# Fitting an antibody to the helical face of a DUF4287 protein

The antibody Fv described here covered a mostly helical surface, interrupted by a short loop, on a DUF4287 domain-containing protein from unclassified Candidatus Cloacimonadota. All structures and binding effects below are model predictions, not experimental findings.

Target: MAKNRIEKATESMIKNLQENTGKSMEEWITILNEQALLRTSDKVNFLKVQHSLGHGYAGLIVYQAKLASAGTEESPEELVTKQFIGKENLKPIYDKILEAVLKFGDDVEIAPRNSYVSLRRNVQFAMLTPATKIRFDIALKLKDVVPDEILEAMPNPGMCTHRISLKTEEDITDQVISWIKAAYERA

Starting design: VH: QVQLVQSGGGVVQPRRSLRLSCAASGFTFSSFDMHWVRQAPGKGLEWVAVIDMFFGSTYYADSVKGRFTVSRDNSKNTLYLQMNSLRAEDTSVYYCARVNLNLPGAPPNDEPLDTWGQGTLVTVSS VL: QPVLTQPPSASGSPGQRVTISCSGSSSNIGVAGVNWYQQLPGTAPKLLIYSNNNRASGVPDRFSGSKSGTSASLAISGLQSEDEAVYYCAAFDLISSNPIVFGGGTKLTVL

Binder residues are marked HC (heavy chain) or LC (light chain), and unmarked residues belong to the target. Numbering is sequential along each chain.

At the start, CDR-H2 covered a largely nonpolar patch around L60 and Y63. CDR-H3 ran past M13, N20 and Y57, while CDR-L3 met the S52–G54 loop and neighbouring H55. Each step was made from the best design so far and compared with it.

## The heavy chain over the helices

Step 1 combined HC F54K + HC P107S + LC V31A and ranked far worse, with no reliable pose. HC F54 in CDR-H2 had rested on I6, T10, G59, L60 and Y63, while HC P107 lay against N20 and LC V31 only grazed S52. Trading an aromatic ring for a charge on that nonpolar patch was the likeliest problem, though the replacements were not tested separately.

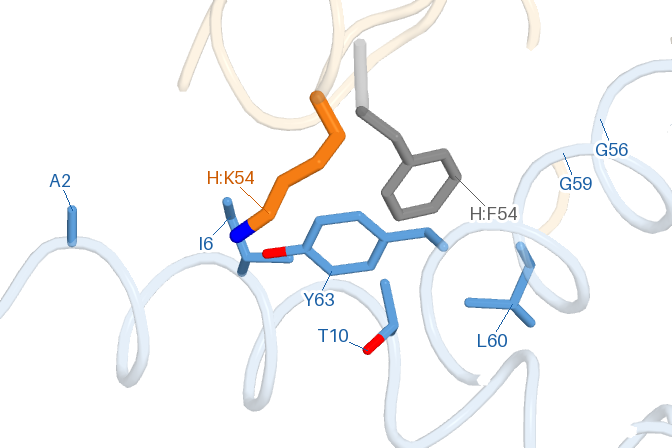
HC F54K laid onto the earlier pose near I6, T10, L60 and Y63, with the old side chain gray, the new one orange and target residues blue. Throughout, dashed lines are the polar contacts of just the one model drawn; some don't hold up in repeat predictions, and the text doesn't count them.

Step 2, HC P108V in CDR-H3, came out ahead in the prediction and was kept. Valine retained proline's packing on N20, T21 and Y57 and its backbone hydrogen bond with G54, but drew away from L17 and L53. Elsewhere, HC A106 reached N16 and LC L94 reached V49, while HC N102 and HC P107 stopped packing on S12 and N20, respectively. Removing proline's ring constraint may have let the loop settle more favorably, since valine's own contacts did not explain the gain.

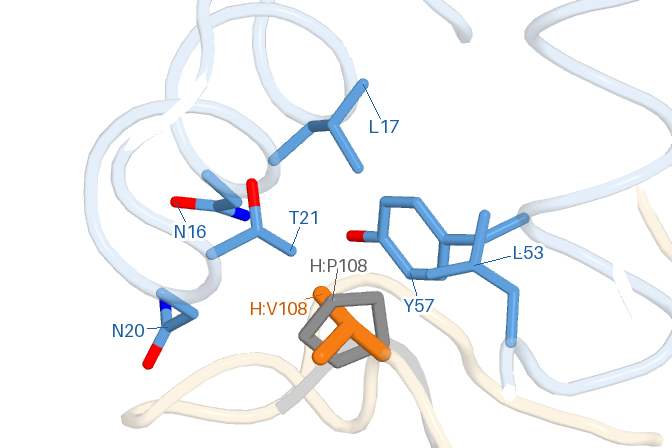
HC P108V among L17, N20, T21, L53 and Y57.

In step 3, HC D33L + HC M53R + HC A106Y ranked lower. HC L33 packed on G56, which the aspartate had merely brushed, and HC Y106 stayed against N16 while adding a backbone hydrogen bond to N20. HC R53 exchanged faint contact with I6 and T10 for faint contact with M13, G56 and L60. Its charge in these nonpolar surroundings may have outweighed the added contacts, and the set was dropped.

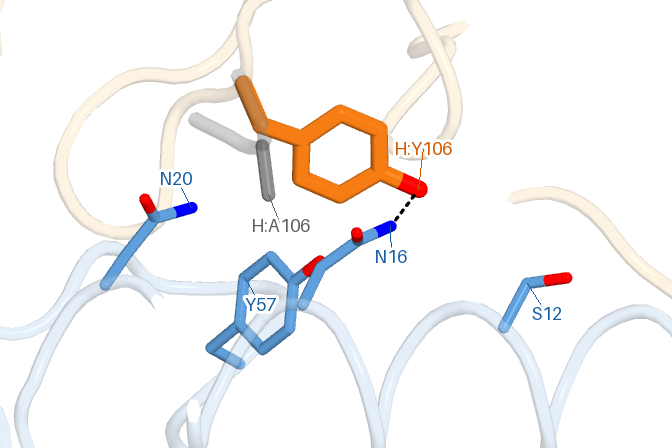
HC A106Y beside S12, N16, N20 and Y57.

## Around the target loop and H55

Step 4 introduced LC D93E + LC P99I in CDR-L3. The pair ranked better and was carried forward. LC I99 packed on H55 as proline had, and LC 93 had no lasting target contact before or after. HC M53 gained packing on M13, while LC F92 lost it on S52. A branched hydrocarbon may suit the histidine ring, but the contacts did not reveal which replacement helped.

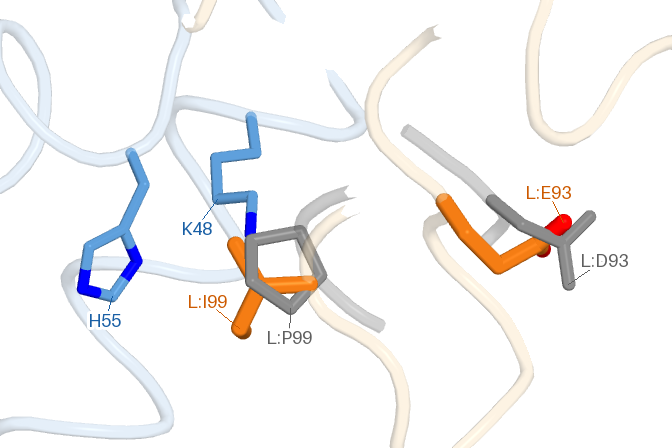
LC P99I and LC D93E near K48 and H55, with the old binder laid onto the new pose.

Step 5, HC V108L + HC N109W + LC L94W, was predicted to be severely damaging and gave no dependable pose. HC V108 had packed on N20 and Y57, HC N109 had skimmed the S52–G54 loop, and LC L94 had leaned on K48 and V49. Every replacement added bulk, so crowding around the loop was a plausible cause.

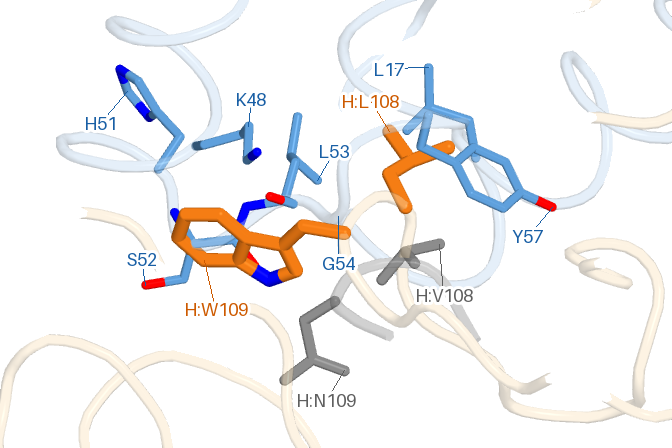
HC V108L and HC N109W laid onto the earlier pose near L17, S52, L53, G54 and Y57.

With HC F55Y + HC L101M + LC F92Y, step 6 fell far behind in the prediction, and the complex could not be modelled with confidence. HC F55 had covered T40, V62 and Y63, and LC F92 had covered L53 and G54. HC L101 had sat against M13, G56 and Y57, hydrogen bonding to Y57 through its backbone. These replacements look conservative, but a buried hydroxyl needs a partner, and methionine lacks leucine's branched shape. Any of them could have spoiled a close fit.

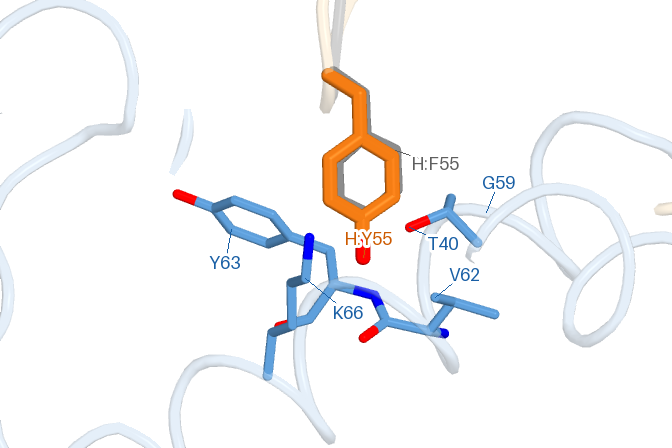
HC F55Y laid onto the earlier pose beside T40, V62, Y63 and K66.

Step 7 paired HC D33Y + HC N109W and ranked much lower, again without a trustworthy pose. HC D33 had only just reached H55 and G56, and HC N109 had only just reached the loop. Light contact need not mean room for a large ring. Because HC N109W also appeared in step 5, it was a reasonable suspect, although never tried alone.

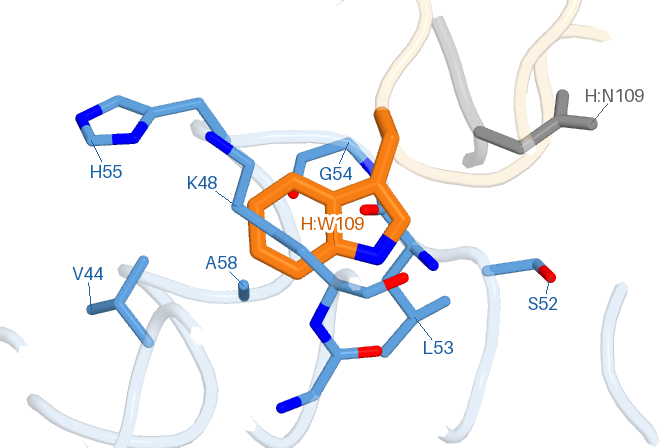
HC N109W laid onto the earlier pose near K48, S52, L53, G54 and H55.

## The rim and the CDR-H2 patch

Step 8 made HC G56D + HC T58K + HC P107K, which was predicted to be advantageous and became the best design so far. The CDR-H2 positions, HC 56 and HC 58, stayed clear of the target. HC K107 brushed N20 and Y57, where proline had brushed only Y57. HC A106 traded packing on N16 for a backbone hydrogen bond to it, and HC N102 lost its own bond to N16. Charges are easily accommodated at an exposed rim, but the source of the gain remained unclear.

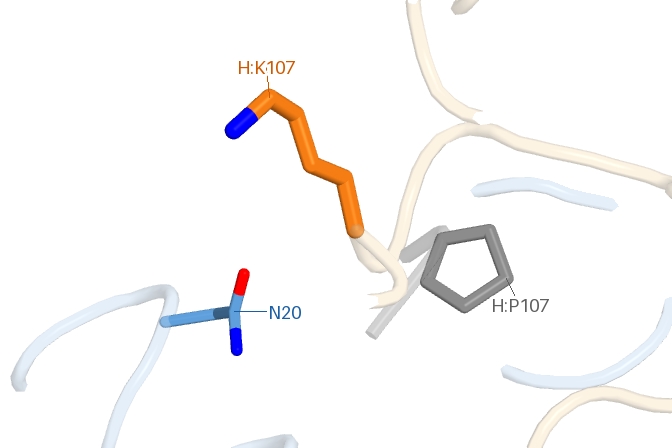
HC P107K beside N20.

In step 9, LC N98Y was predicted to be tolerated, ranking about the same, and was not kept. Neither side chain held a contact with the target, so the added ring apparently had nothing to bind.

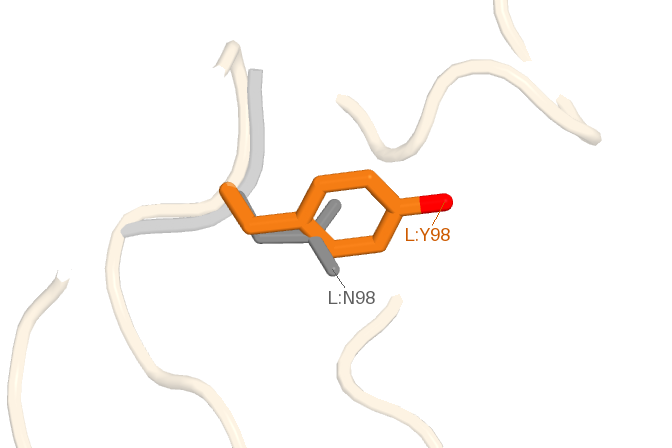
LC N98Y with the old binder laid onto the new pose and no target residue close enough to draw.

Step 10, HC D33G + HC D52K + HC F54Y, ranked far worse and left the pose uncertain. It removed a side chain near H55 and G56, reversed the charge of HC D52, which had hydrogen bonded to H55, and added a hydroxyl to the ring covering L60 and Y63. As in step 1, a more polar residue at HC 54 accompanied a large loss, though the lysine could equally have been responsible.

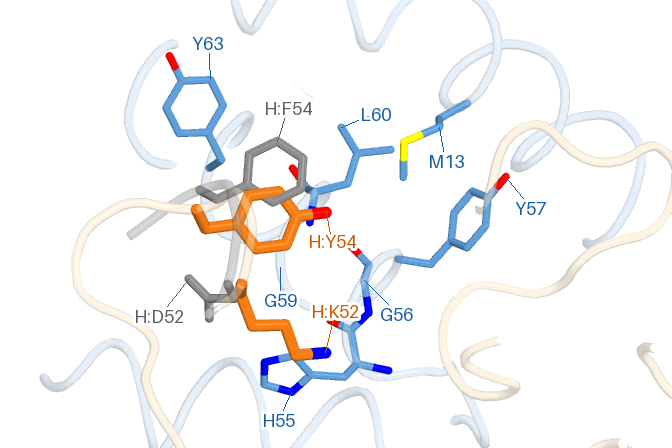
HC F54Y and HC D52K laid onto the earlier pose near M13, H55, L60 and Y63.

In step 11, HC N102D + HC A106K + LC F92P came out behind in the prediction. HC D102 preserved the hydrogen bond to S12. HC K106 lost alanine's backbone bond to N16 and only grazed N16, N20 and Y57. LC P92 gave up the packing on L53 and G54, and HC E111 stopped packing on G54. The lost bond or proline's backbone constraint might have contributed.

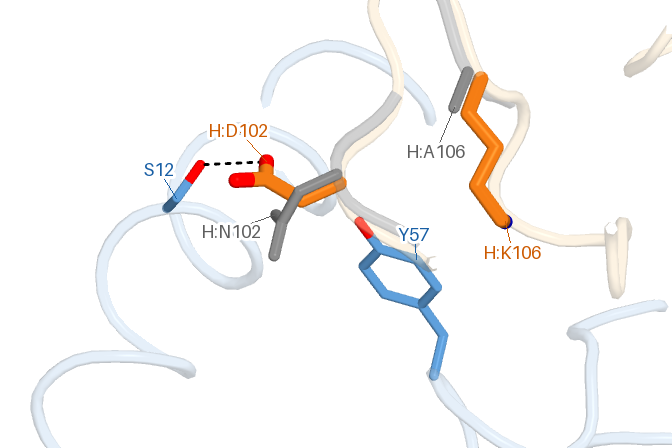
HC N102D and HC A106K near S12 and Y57, with the old binder laid onto the new pose.

Step 12 tried HC M53L + HC V108P and ranked far lower. Leucine skimmed I6 and T10 just as methionine had. HC V108 had by then come to pack on L17 and L53, and proline lost these while gaining T21 and keeping N20, Y57 and the G54 backbone bond. HC S30 reached R5, but HC A106 lost its bond to N16. The result agreed with the preference for valine in step 2, although HC M53L may have shared the blame.

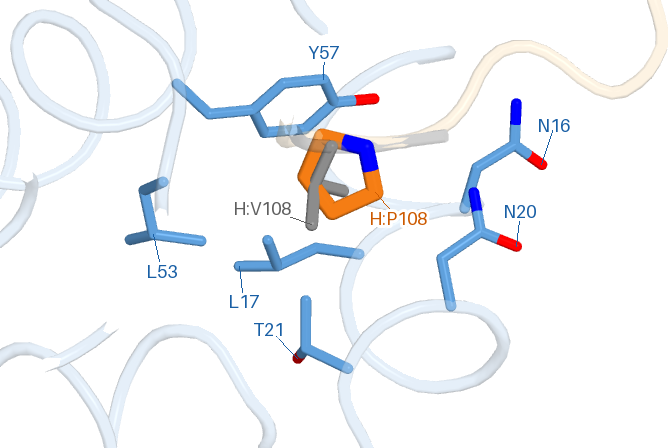
HC V108P among N16, L17, N20, L53 and Y57.

Step 13, HC F55G + HC A106L, was predicted to be strongly damaging. Glycine left T40, V62 and Y63 without their aromatic partner. HC F54 also slipped off T10 and G59, and HC D52 lost its bond to H55. HC L106 moved its backbone bond from N16 to N20. A new salt bridge between HC D56 and K66 did not make up the loss, which suggested that nonpolar coverage mattered more here.

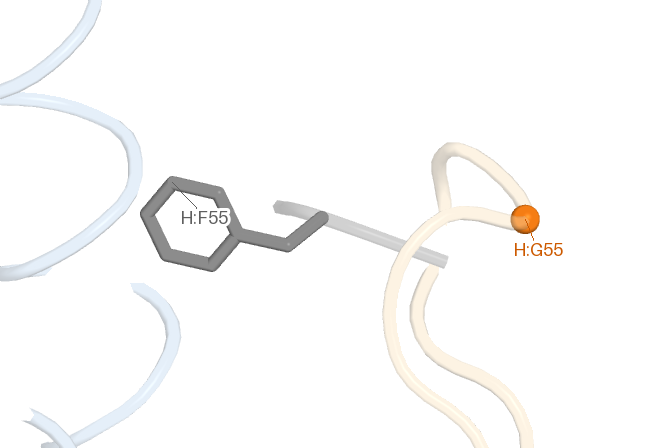
HC F55G with the old binder laid onto the new pose and no target residue close enough to draw.

## The light chain beside G54

Step 14, LC F92G alone, ranked about level and was not adopted. Packing on L53 and G54 disappeared, along with the HC D52 bond to H55, the HC L101 backbone bond to Y57 and HC E111 packing on G54. The contacts did not explain the unchanged ranking, but this ring was apparently dispensable.

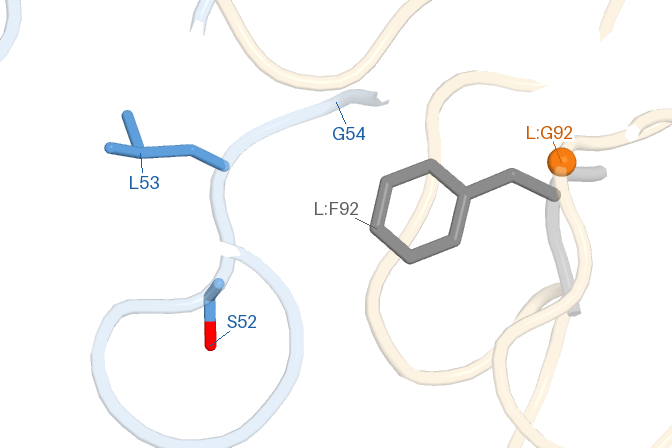
LC F92G beside S52, L53 and G54.

Step 15 combined HC F32Y + LC A32F + LC F92G, ranked higher and was kept. In CDR-L1, LC F32 packed on G54, which alanine had not reached, and LC V31 settled against S52. HC 32 stayed off the target. LC G92 again gave up its position's packing, and the HC D52 bond to H55 and HC E111 packing on G54 were lost. Since LC F92G alone was neutral, the gain probably required another replacement, most plausibly LC A32F. Glycine's lack of a side chain leaves the backbone at G54 open to a flat ring, and trimming LC 92 may have made room for one.

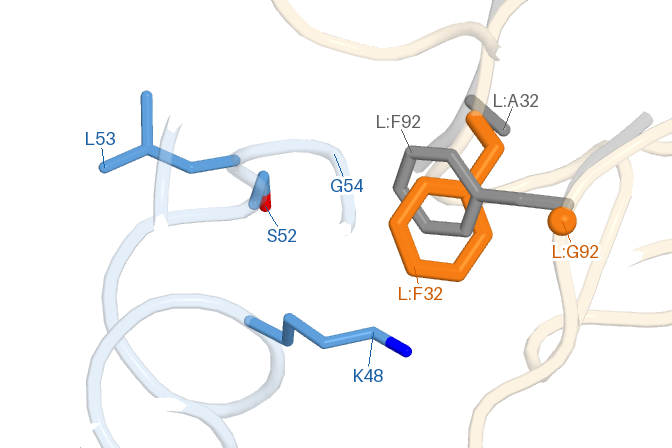
LC F92G and LC A32F near K48, S52, L53 and G54.

## What the target wants

The step 15 design was the best overall, ranking far above the start with a confidently predicted interface. It carried HC F32Y + HC G56D + HC T58K + HC P107K + HC P108V and LC A32F + LC F92G + LC D93E + LC P99I.

Final design: VH: QVQLVQSGGGVVQPRRSLRLSCAASGFTFSSYDMHWVRQAPGKGLEWVAVIDMFFDSKYYADSVKGRFTVSRDNSKNTLYLQMNSLRAEDTSVYYCARVNLNLPGAKVNDEPLDTWGQGTLVTVSS VL: QPVLTQPPSASGSPGQRVTISCSGSSSNIGVFGVNWYQQLPGTAPKLLIYSNNNRASGVPDRFSGSKSGTSASLAISGLQSEDEAVYYCAAGELISSNIIVFGGGTKLTVL

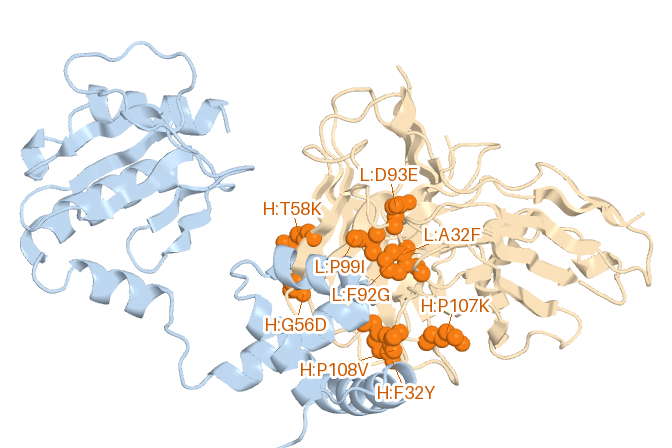
The whole final complex, with the target pale blue, the binder pale orange and side chains differing from the start as orange spheres.

The predictions favor keeping phenylalanines at HC 54 and HC 55 over L60, V62 and Y63, and leucine at HC 101 against M13 and Y57. They prefer valine to proline at HC 108, the only gain traced to a single replacement. Around H55, the favored design placed HC Y59 and LC I99 against the histidine and bonded HC E111 to the H55 and G56 backbone. It also set an aromatic ring on G54 from LC 32, and nonpolar LC L94 on K48 and V49.

On evidence from grouped replacements, the predictions disfavor making the CDR-H2 phenylalanines polar or small, forcing large rings into HC 33 or HC 109, and enlarging HC A106. Added charges fared best at the rim, with close nonpolar packing preserved at the centre.